# Mutating a minibinder against a Clostridium phage XkdN-like protein

Our target was a phage XkdN-like protein from Clostridium: MKKLNEEQQAQLASKEEDILAKLMGEEIEAPKGKARLERLGIQLELKGLTGDELSRIRKECTRKRKIRGVWEEKLDNAEYDAGVIIAATTNFNWNNTQLLAKYELSEGKQFIIKKLLAGEKNALVESILQLSGFGEDVEVTEDDIKN

Our starting point was this 88-residue minibinder: SDYDFSKDESPRALGRFLLAEFLRILGLKDPKSEAYQQLRAAALRPRTVDGVFYSLYAFLLYQPGDDPAVPEADRLAFRLHREWKRRQ

Folding the sequences together gives this model.
């Protein structure tokens, strides 16, 4: 976790009106990064995903199945990972129709699942989760009062 | 509960600890279940400490969104991830 210095701490908005002004300012943008797939000779530009985006992707990749008379929801993990990569990629449309036609695929998730190495997929997901704020601490300060 | 990085900083030892804790917190008792096997793979396949943490974050995203055990497991992982980063 990176701690704020004294100047940065003094500039933090803490009153409701000041917080509103910060949030109403310029458009809030996701963190951005790059990932190199050297085997394929390409560089992807990636953005972080919000919780809402991750939830929407999860819902798209979840199927209801009836197993022994009971309805269960089953997430397709491979489709979910592929959906995360597609949503986070900003410099290429994985659903490009020429790409799909060449490989006789119906959607970009299939290309990611079938053509990327498992390690390449894992590295992309890891990078996207890092850009999405996973593992980033929100510093919480407590009163000096002890329980 | 807690993991002592000063005794072992290897991703394997960390992964074994977090596997045991996640199994307990999430109530996963059947080693043949898909969730159990996915958790084991997430905790034990990564070759770096960061890899263990991010693999487990991804695993938690696979779990039902309204399971209160998920936030508890997430907080454990976040706390240990922060401690490890401070030691670097």
């Amino acid at each position: 976790m990176k701690k704020l210095n004294e100047e940065q701490q003094a500039q933090l908005a803490s009153k409701e009106e000041d917080i509103l002004a910060k949030l109403m300012g310029e458009e809030i943008e996701a963190p951005k990064g790059k990932a190199r797939l050297e085997r394929l000779g390409i560089q992807l530009e990636l953005k972080g995903l919000t919780g809402d985006e991750l939830s929407r992707i999860r819902k798209e990749c979840t199927r209801k199945r009836k197993i022994r008379g009971v309805w269960e929801e089953k997430l397709d993990n491979a489709e979910y990972d592929a959906g995360v990569i597609i949503a986070a990629t900003t410099n290429f449309n994985w659903n490009n129709t020429q790409l799909l036609a060449k490989y006789e695929l119906s959607e970009g998730k299939q290309f990611i699942i079938k053509k990327l190495l498992a390690g390449e997929k894992n590295a992309l997901v890891e990078s996207i989760l890092q850009l999405s704020g996973f593992g980033e601490d929100v510093e919480v300060t407590e009163d000096d009062i002890k329980n | 509960s807690d993991y002592d990085f000063s005794k072992d900083e290897s991703p394997r030892a960390l992964g074994r600890f977090l596997l045991a804790e996640f199994l307990r917190i999430l109530g996963l008792k059947d080693p043949k279940s898909e969730a159990y096997q996915q958790l084991r793979a997430a905790a034990l396949r990564p070759r770096t400490v960061d890899g263990v943490f991010y693999s487990l974050y991804a695993f938690l995203l696979y779990q039902p969104g309204d399971d209160p055990a998920v936030p508890e497991a997430d907080r454990l992982a976040f706390r240990l991830h922060r401690e490890w980063k401070r030691r670097q």

Let me walk you around the site. The target's helices supplied L54, R58, N77, Y80, D81, V125, E126, L129 and Q130. Its K74 and L75 lay in a strand, and F134, G135, D137, V138 and E139 in loops.

Every structure and binding outcome I describe was computed, and none was measured. Each trial mutated the best binder so far, which I will call the baseline, and was compared with it.

## F to Q at position 78

We began with F to Q at position 78, and predicted engagement with the target intensified greatly. With phenylalanine here in helix 4, the binder could not be placed reliably. Glutamine hydrogen bonded to the backbone of target G135, so a polar amide probably suited this exposed loop better than a nonpolar ring. The variant became the baseline.

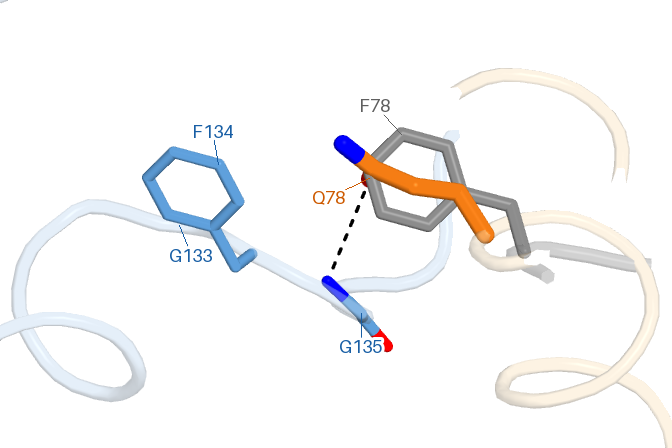
F to Q at position 78 beside target G133, F134 and G135, with the old side chain gray, the new one orange and target residues blue. In every panel, a dashed line is a polar contact in that particular model; some don't hold up in repeat predictions, and the text doesn't count them.

## G to P at position 65 and D to M at position 74

Together, G to P at position 65 and D to M at position 74 were classed as enhancing predicted affinity. Loop position 65 only grazed target R58 either way. In helix 4, an aspartate without a lasting partner gave way to a methionine against target F134, a plausible hydrophobic gain, though we cannot credit either mutation alone.

Elsewhere, binder R82 gained a salt bridge to target D137, and binder Y54 gained packing on target G135 while binder H81 lost it. Binder Y54 and Q78 gave up hydrogen bonds to the target backbone. Both mutations were carried forward.

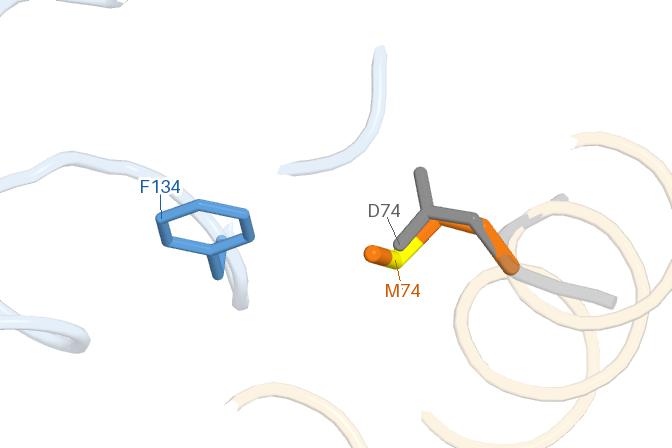
D to M at position 74, with target F134.

## L to F at position 61

The binder bearing L to F at position 61 was predicted to fall far short of the baseline. In helix 3, leucine had nestled against target L129 and F134, its backbone hydrogen bonded to target R58. Phenylalanine gave no dependable complex. It is hydrophobic too, so I suspect its larger, rigid ring fitted poorly. Leucine stayed.

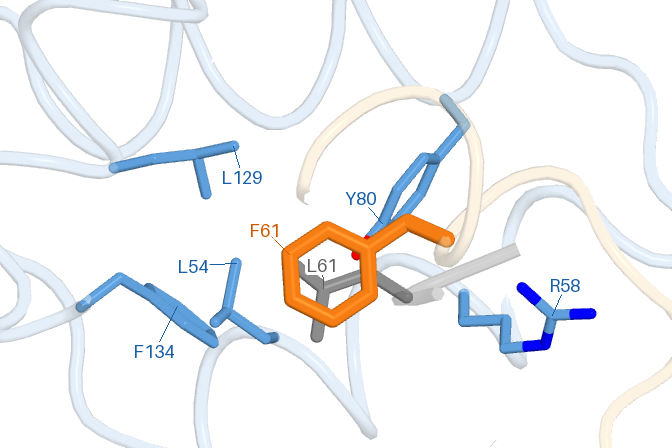
L to F at position 61, with target L54, R58, Y80, L129 and F134.

## Q to N at position 78

It seemed that Q to N at position 78 left predicted affinity about where it was. By now the glutamine only brushed target F134, whereas the shorter asparagine hydrogen bonded to the target's G135 backbone and touched D137. Binder Y57 and H81 also gained contact with target G135, but binder Y54 lost it, and binder Q38 lost its hydrogen bond to target N77. Perhaps these changes cancelled out. Glutamine was retained.

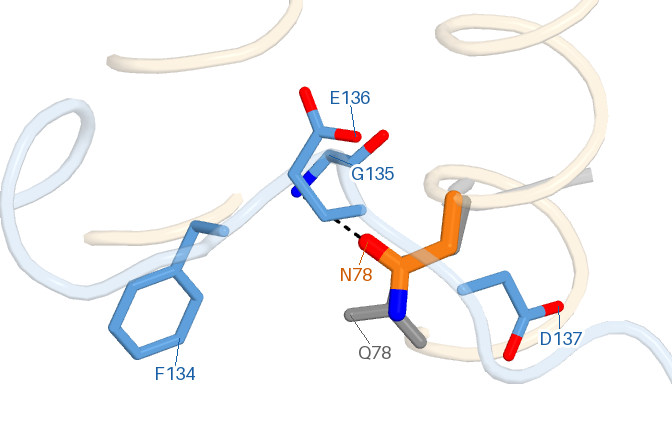
Q to N at position 78, with target F134, G135, E136 and D137.

## L to V at position 61

For L to V at position 61, the model expected binding to fall sharply. Valine kept the backbone bond to target R58 and the contact with F134, but exchanged target L129 for Y80, while binder P65 settled against target R58. Being a carbon shorter, valine may have lacked the reach for target L129. The baseline stood.

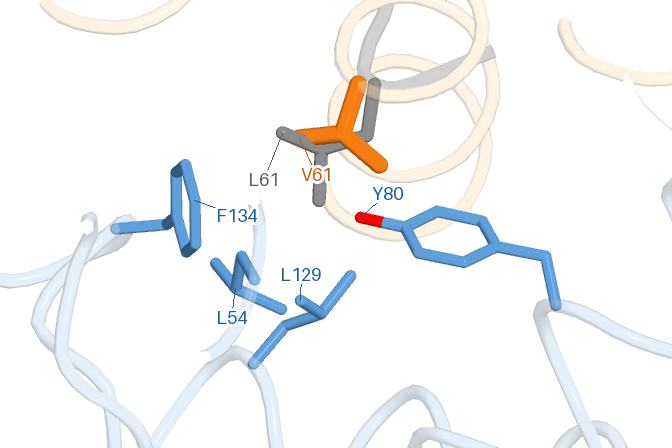
L to V at position 61, with target L54, Y80, L129 and F134.

## L to F at position 61 and R to Q at position 82

Following L to F at position 61 and R to Q at position 82, the binder was predicted to bind much more weakly. No reliable arrangement emerged. Neutral glutamine could not reproduce the salt bridge from helix 4 to target D137, but remember that the phenylalanine alone had already been very costly, so the arginine's worth remained unclear. Neither mutation was kept.

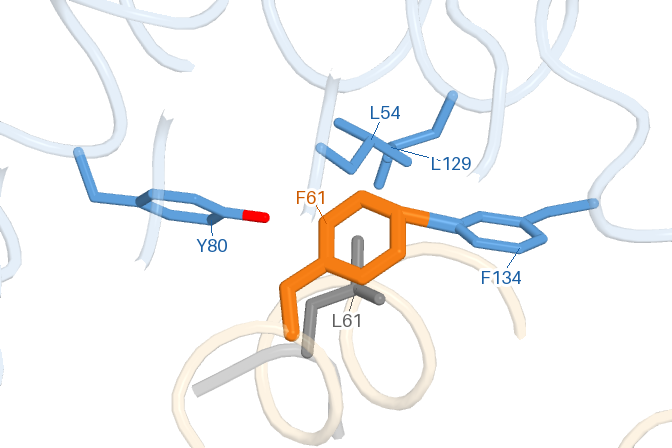
L to F at position 61, with target L54, Y80, L129 and F134.

## Y to K at position 54

With Y to K at position 54, modelled engagement faded badly. This helix 3 tyrosine had lain across target E126, L129, Q130 and G135, and lysine left the binder's placement uncertain. You might expect a positive charge to suit target E126, but a thin, flexible chain apparently could not replace the broad ring. Tyrosine remained.

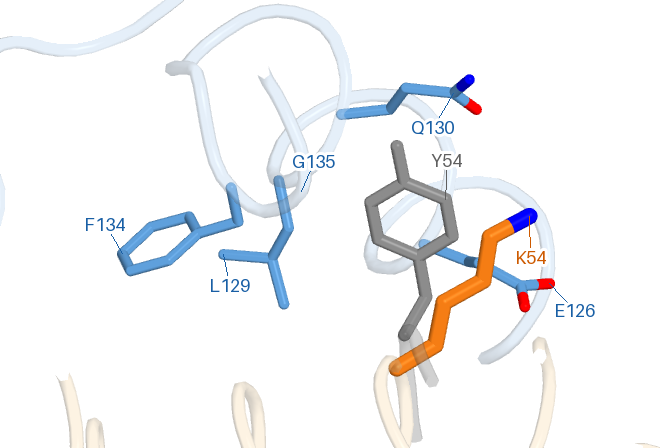
Y to K at position 54, with target E126, L129, Q130, F134 and G135.

## W to Y at position 84

The prediction classed W to Y at position 84 as roughly neutral for affinity. Neither aromatic residue made lasting contact with the target from this part of helix 4, which probably explains the indifference. The baseline kept its tryptophan.

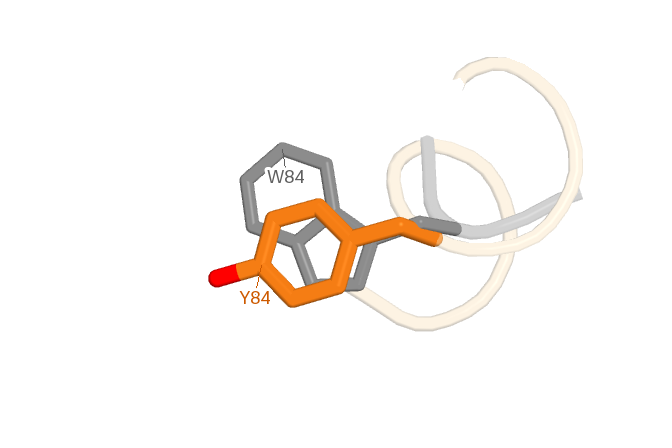
W to Y at position 84, with no target residue near enough to draw.

## Y to N at position 62

The binder bearing Y to N at position 62 greatly underperformed the baseline in the prediction. From helix 3, tyrosine had covered target L75, N77, Y80 and D81, hydrogen bonding to D81 and, through its backbone, to target R58.

Asparagine kept only the packing on target N77 and the bond to D81, although binder P65 gained packing on target R58. I infer that a hydrogen bond could not make up for the missing aromatic surface. The mutation was dropped.

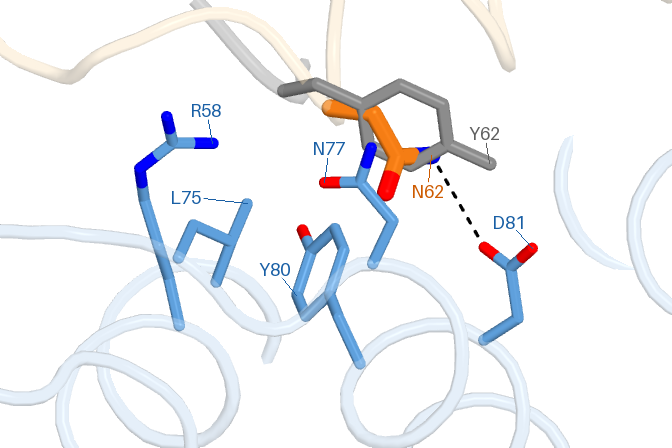
Y to N at position 62, with target R58, L75, N77, Y80 and D81.

## G to S at position 51

It appeared that G to S at position 51 left computed affinity higher. Glycine in helix 3 had scarcely reached target E126, whereas serine hydrogen bonded to it. A small hydroxyl is a natural partner for a carboxylate, and replacing glycine may also have steadied the helix. This variant became the baseline.

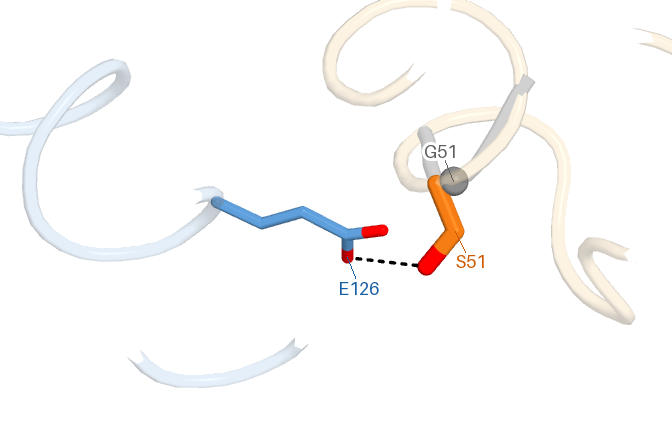
G to S at position 51, with target E126.

## Q to R at position 38 and Y to G at position 57

For Q to R at position 38 with Y to G at position 57, the model expected a steep fall in binding. The helix 2 glutamine had hydrogen bonded to target N77, and the helix 3 tyrosine had leaned on target F134. The variant had no trustworthy placement. Lost packing, a looser helix or the longer, charged arginine could each have contributed. Both mutations were discarded.

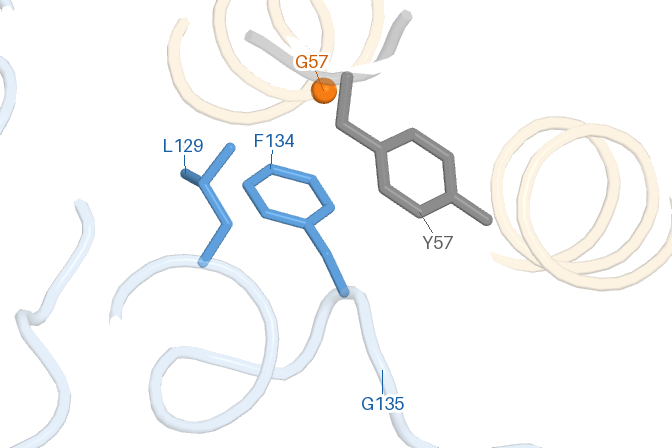
Y to G at position 57, with target L129, F134 and G135.

## L to H at position 61

Following L to H at position 61, predicted binding was far weaker. Like valine, histidine preserved the backbone bond to target R58 and touched target Y80 and F134 while losing L129. Binder P65 again settled against target R58. A polar ring was probably a poor match for this greasy patch, and leucine stayed.

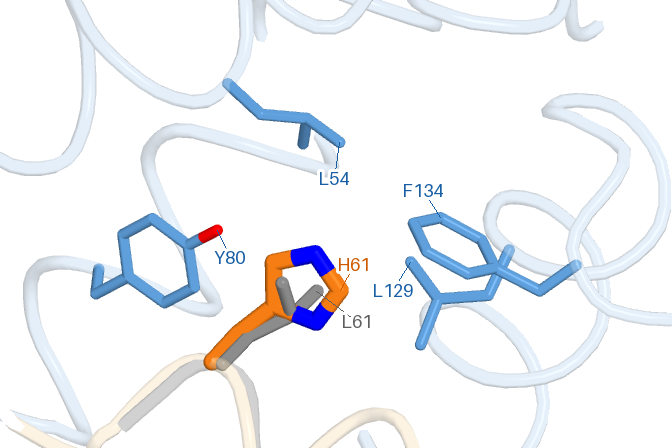
L to H at position 61, with target L54, Y80, L129 and F134.

## Y to L at position 57

With Y to L at position 57, predicted engagement faded. Leucine still touched target F134 and even added L129. But consider the neighbours: binder L61 and M74 lost their packing on target F134, and binder Q78 lost the hydrogen bond it was by then making to that residue's backbone. The aromatic ring may have helped organize the whole cluster. Tyrosine was retained.

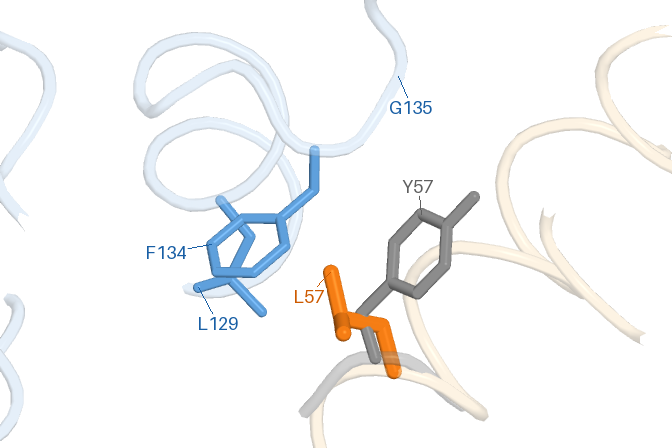
Y to L at position 57, with target L129, F134 and G135.

## Y to I at position 62

Y to I at position 62 was classed as strongly reducing predicted affinity. Where tyrosine had spanned target L75, N77, Y80 and D81, isoleucine yielded no convincing complex. It offered neither a flat ring nor a hydroxyl for target D81, suggesting that hydrophobicity alone was insufficient. The baseline was unchanged.

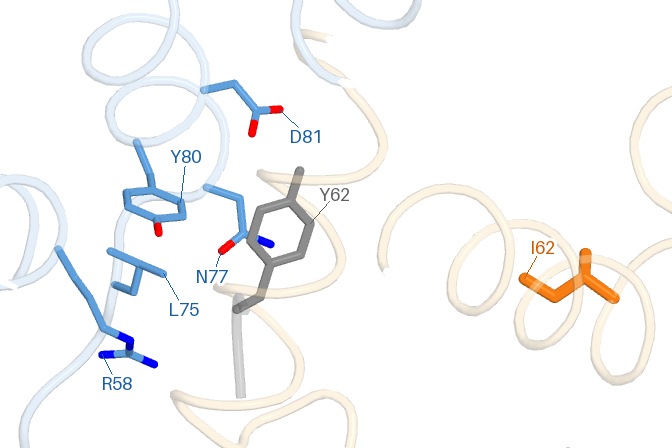
Y to I at position 62, laid onto the earlier design's pose, with target R58, L75, N77, Y80 and D81.

## Y to L at position 54 and Q to R at position 63

The binder bearing Y to L at position 54 and Q to R at position 63 was predicted to underperform the baseline. Leucine held on to target E126, L129 and Q130 but lost F134 and G135. Loop position 63 kept its backbone bond to target R58.

Binder Q78 shifted its hydrogen bond from the target's F134 backbone to that of G135, and binder P65 and H81 gained packing on target R58 and G135, respectively. Leucine's shorter reach is a plausible cause, though the arginine was never tested separately. Neither was kept.

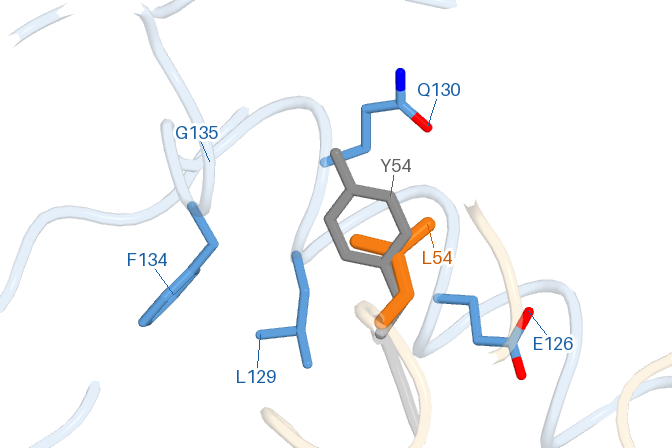
Y to L at position 54, with target E126, L129, Q130, F134 and G135.

## Y to P at position 54 and M to W at position 74

It seemed that Y to P at position 54 with M to W at position 74 left modelled affinity far lower. Both original residues had touched target F134, and the variant could not be positioned with confidence. Proline may have distorted helix 3 while removing the tyrosine's wide footprint, or tryptophan may have crowded the target loop. Both were set aside.

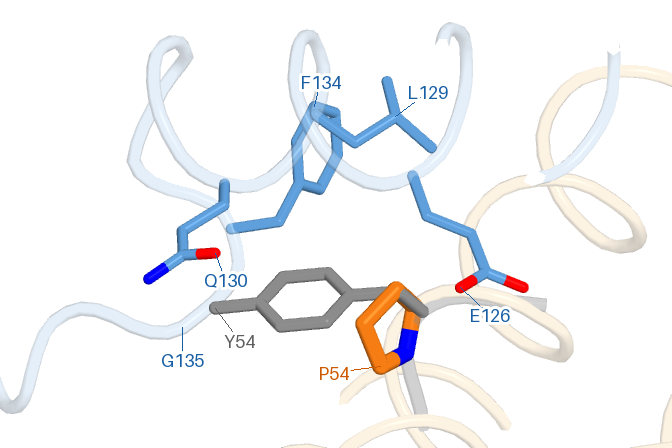
Y to P at position 54, laid onto the earlier design's pose, with target E126, L129, Q130, F134 and G135.

## Y to F at position 57 and Y to R at position 62

For Y to F at position 57 with Y to R at position 62, the model expected binding to fall. Phenylalanine preserved the contact with target F134. Arginine lay along target L75, N77 and Y80 and formed a salt bridge with D81, but lost the backbone bond to target R58.

Binder Y54 gained a hydrogen bond to the target's G135 backbone, and binder P65 and H81 added packing. These contacts do not clearly explain the decline, nor can we assign it to one mutation. The baseline stood.

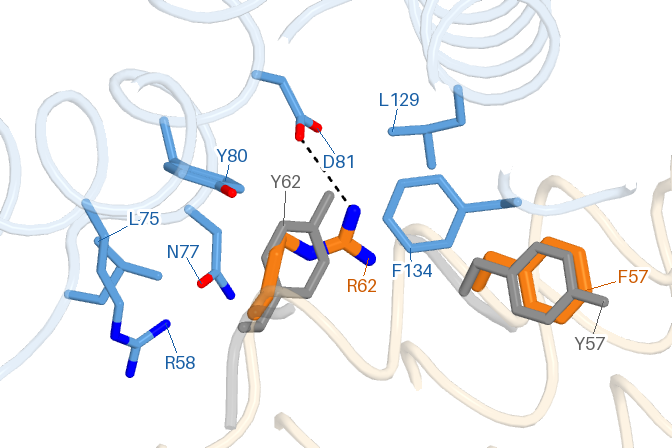
Y to R at position 62 and Y to F at position 57, with target R58, L75, N77, Y80, D81, L129 and F134.

## L to S at position 61

Following L to S at position 61, the binder was expected to bind more weakly. Serine kept the backbone bond to target R58 and touched Y80, but lost target L129 and F134, presumably leaving that hydrophobic space underfilled. The contacts do not explain why it suffered less than the larger replacements. It was not adopted.

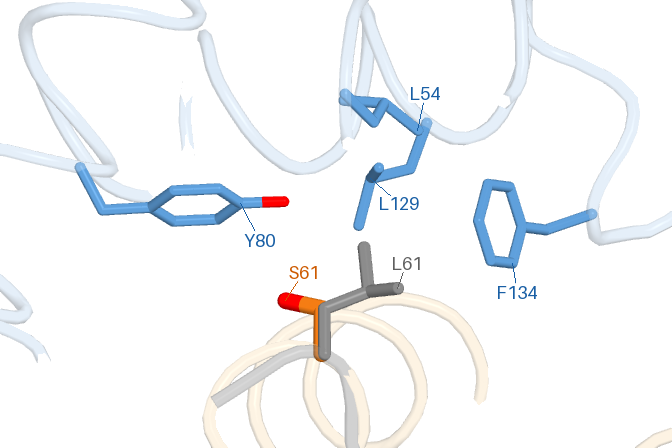
L to S at position 61, with target L54, Y80, L129 and F134.

## L to V at position 61, alongside S51

With L to V at position 61, now on the baseline carrying S51, predicted engagement faded sharply. Valine again kept target R58 and F134 while trading L129 for Y80. The serine's hydrogen bond evidently did not compensate, and leucine remained.

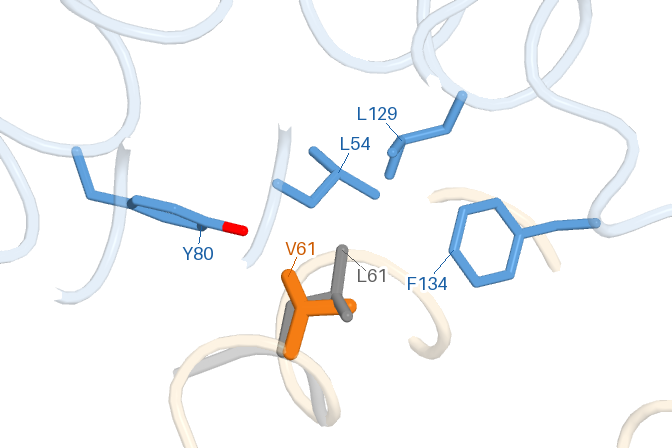
L to V at position 61, with target L54, Y80, L129 and F134.

## The best design and what this target wants

The best design combined G to S at position 51, G to P at position 65, D to M at position 74 and F to Q at position 78. It ranked far above the start, with a confidently predicted interface.

Here is its sequence: SDYDFSKDESPRALGRFLLAEFLRILGLKDPKSEAYQQLRAAALRPRTVDSVFYSLYAFLLYQPPDDPAVPEAMRLAQRLHREWKRRQ

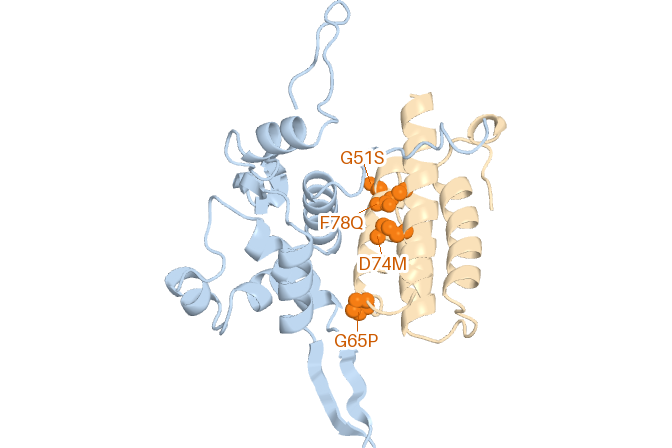
The final complex, with the target pale blue, the binder pale orange and side chains that differ from the start as orange spheres.

So what should you take away? The predictions favored an interface carried by binder helix 3. They preferred leucine at position 61 against target L129 and F134, tyrosine at 54 stretching from target E126 to the loop, and tyrosine at 57 beside target F134. At position 62 they favored another tyrosine, combining broad packing with a hydrogen bond to target D81.

Around that core, they favored serine at position 51 for target E126 and an amide, glutamine or asparagine, at 78 for the target's loop backbone. Binder P65 and M74 were favored as a pair. The final model also joined binder E34 and R82 to target K74 and D137 by salt bridges, and binder Q38 and K85 to target N77 and the G135 backbone by hydrogen bonds. The binder backbone at 61 to 63 held target R58. No trial isolated the value of those links.

The predictions argued against phenylalanine at position 78, against changing the size or polarity of binder L61, and against giving up the aromatic rings at 54, 57 and 62, even for a residue that offered a new contact of its own.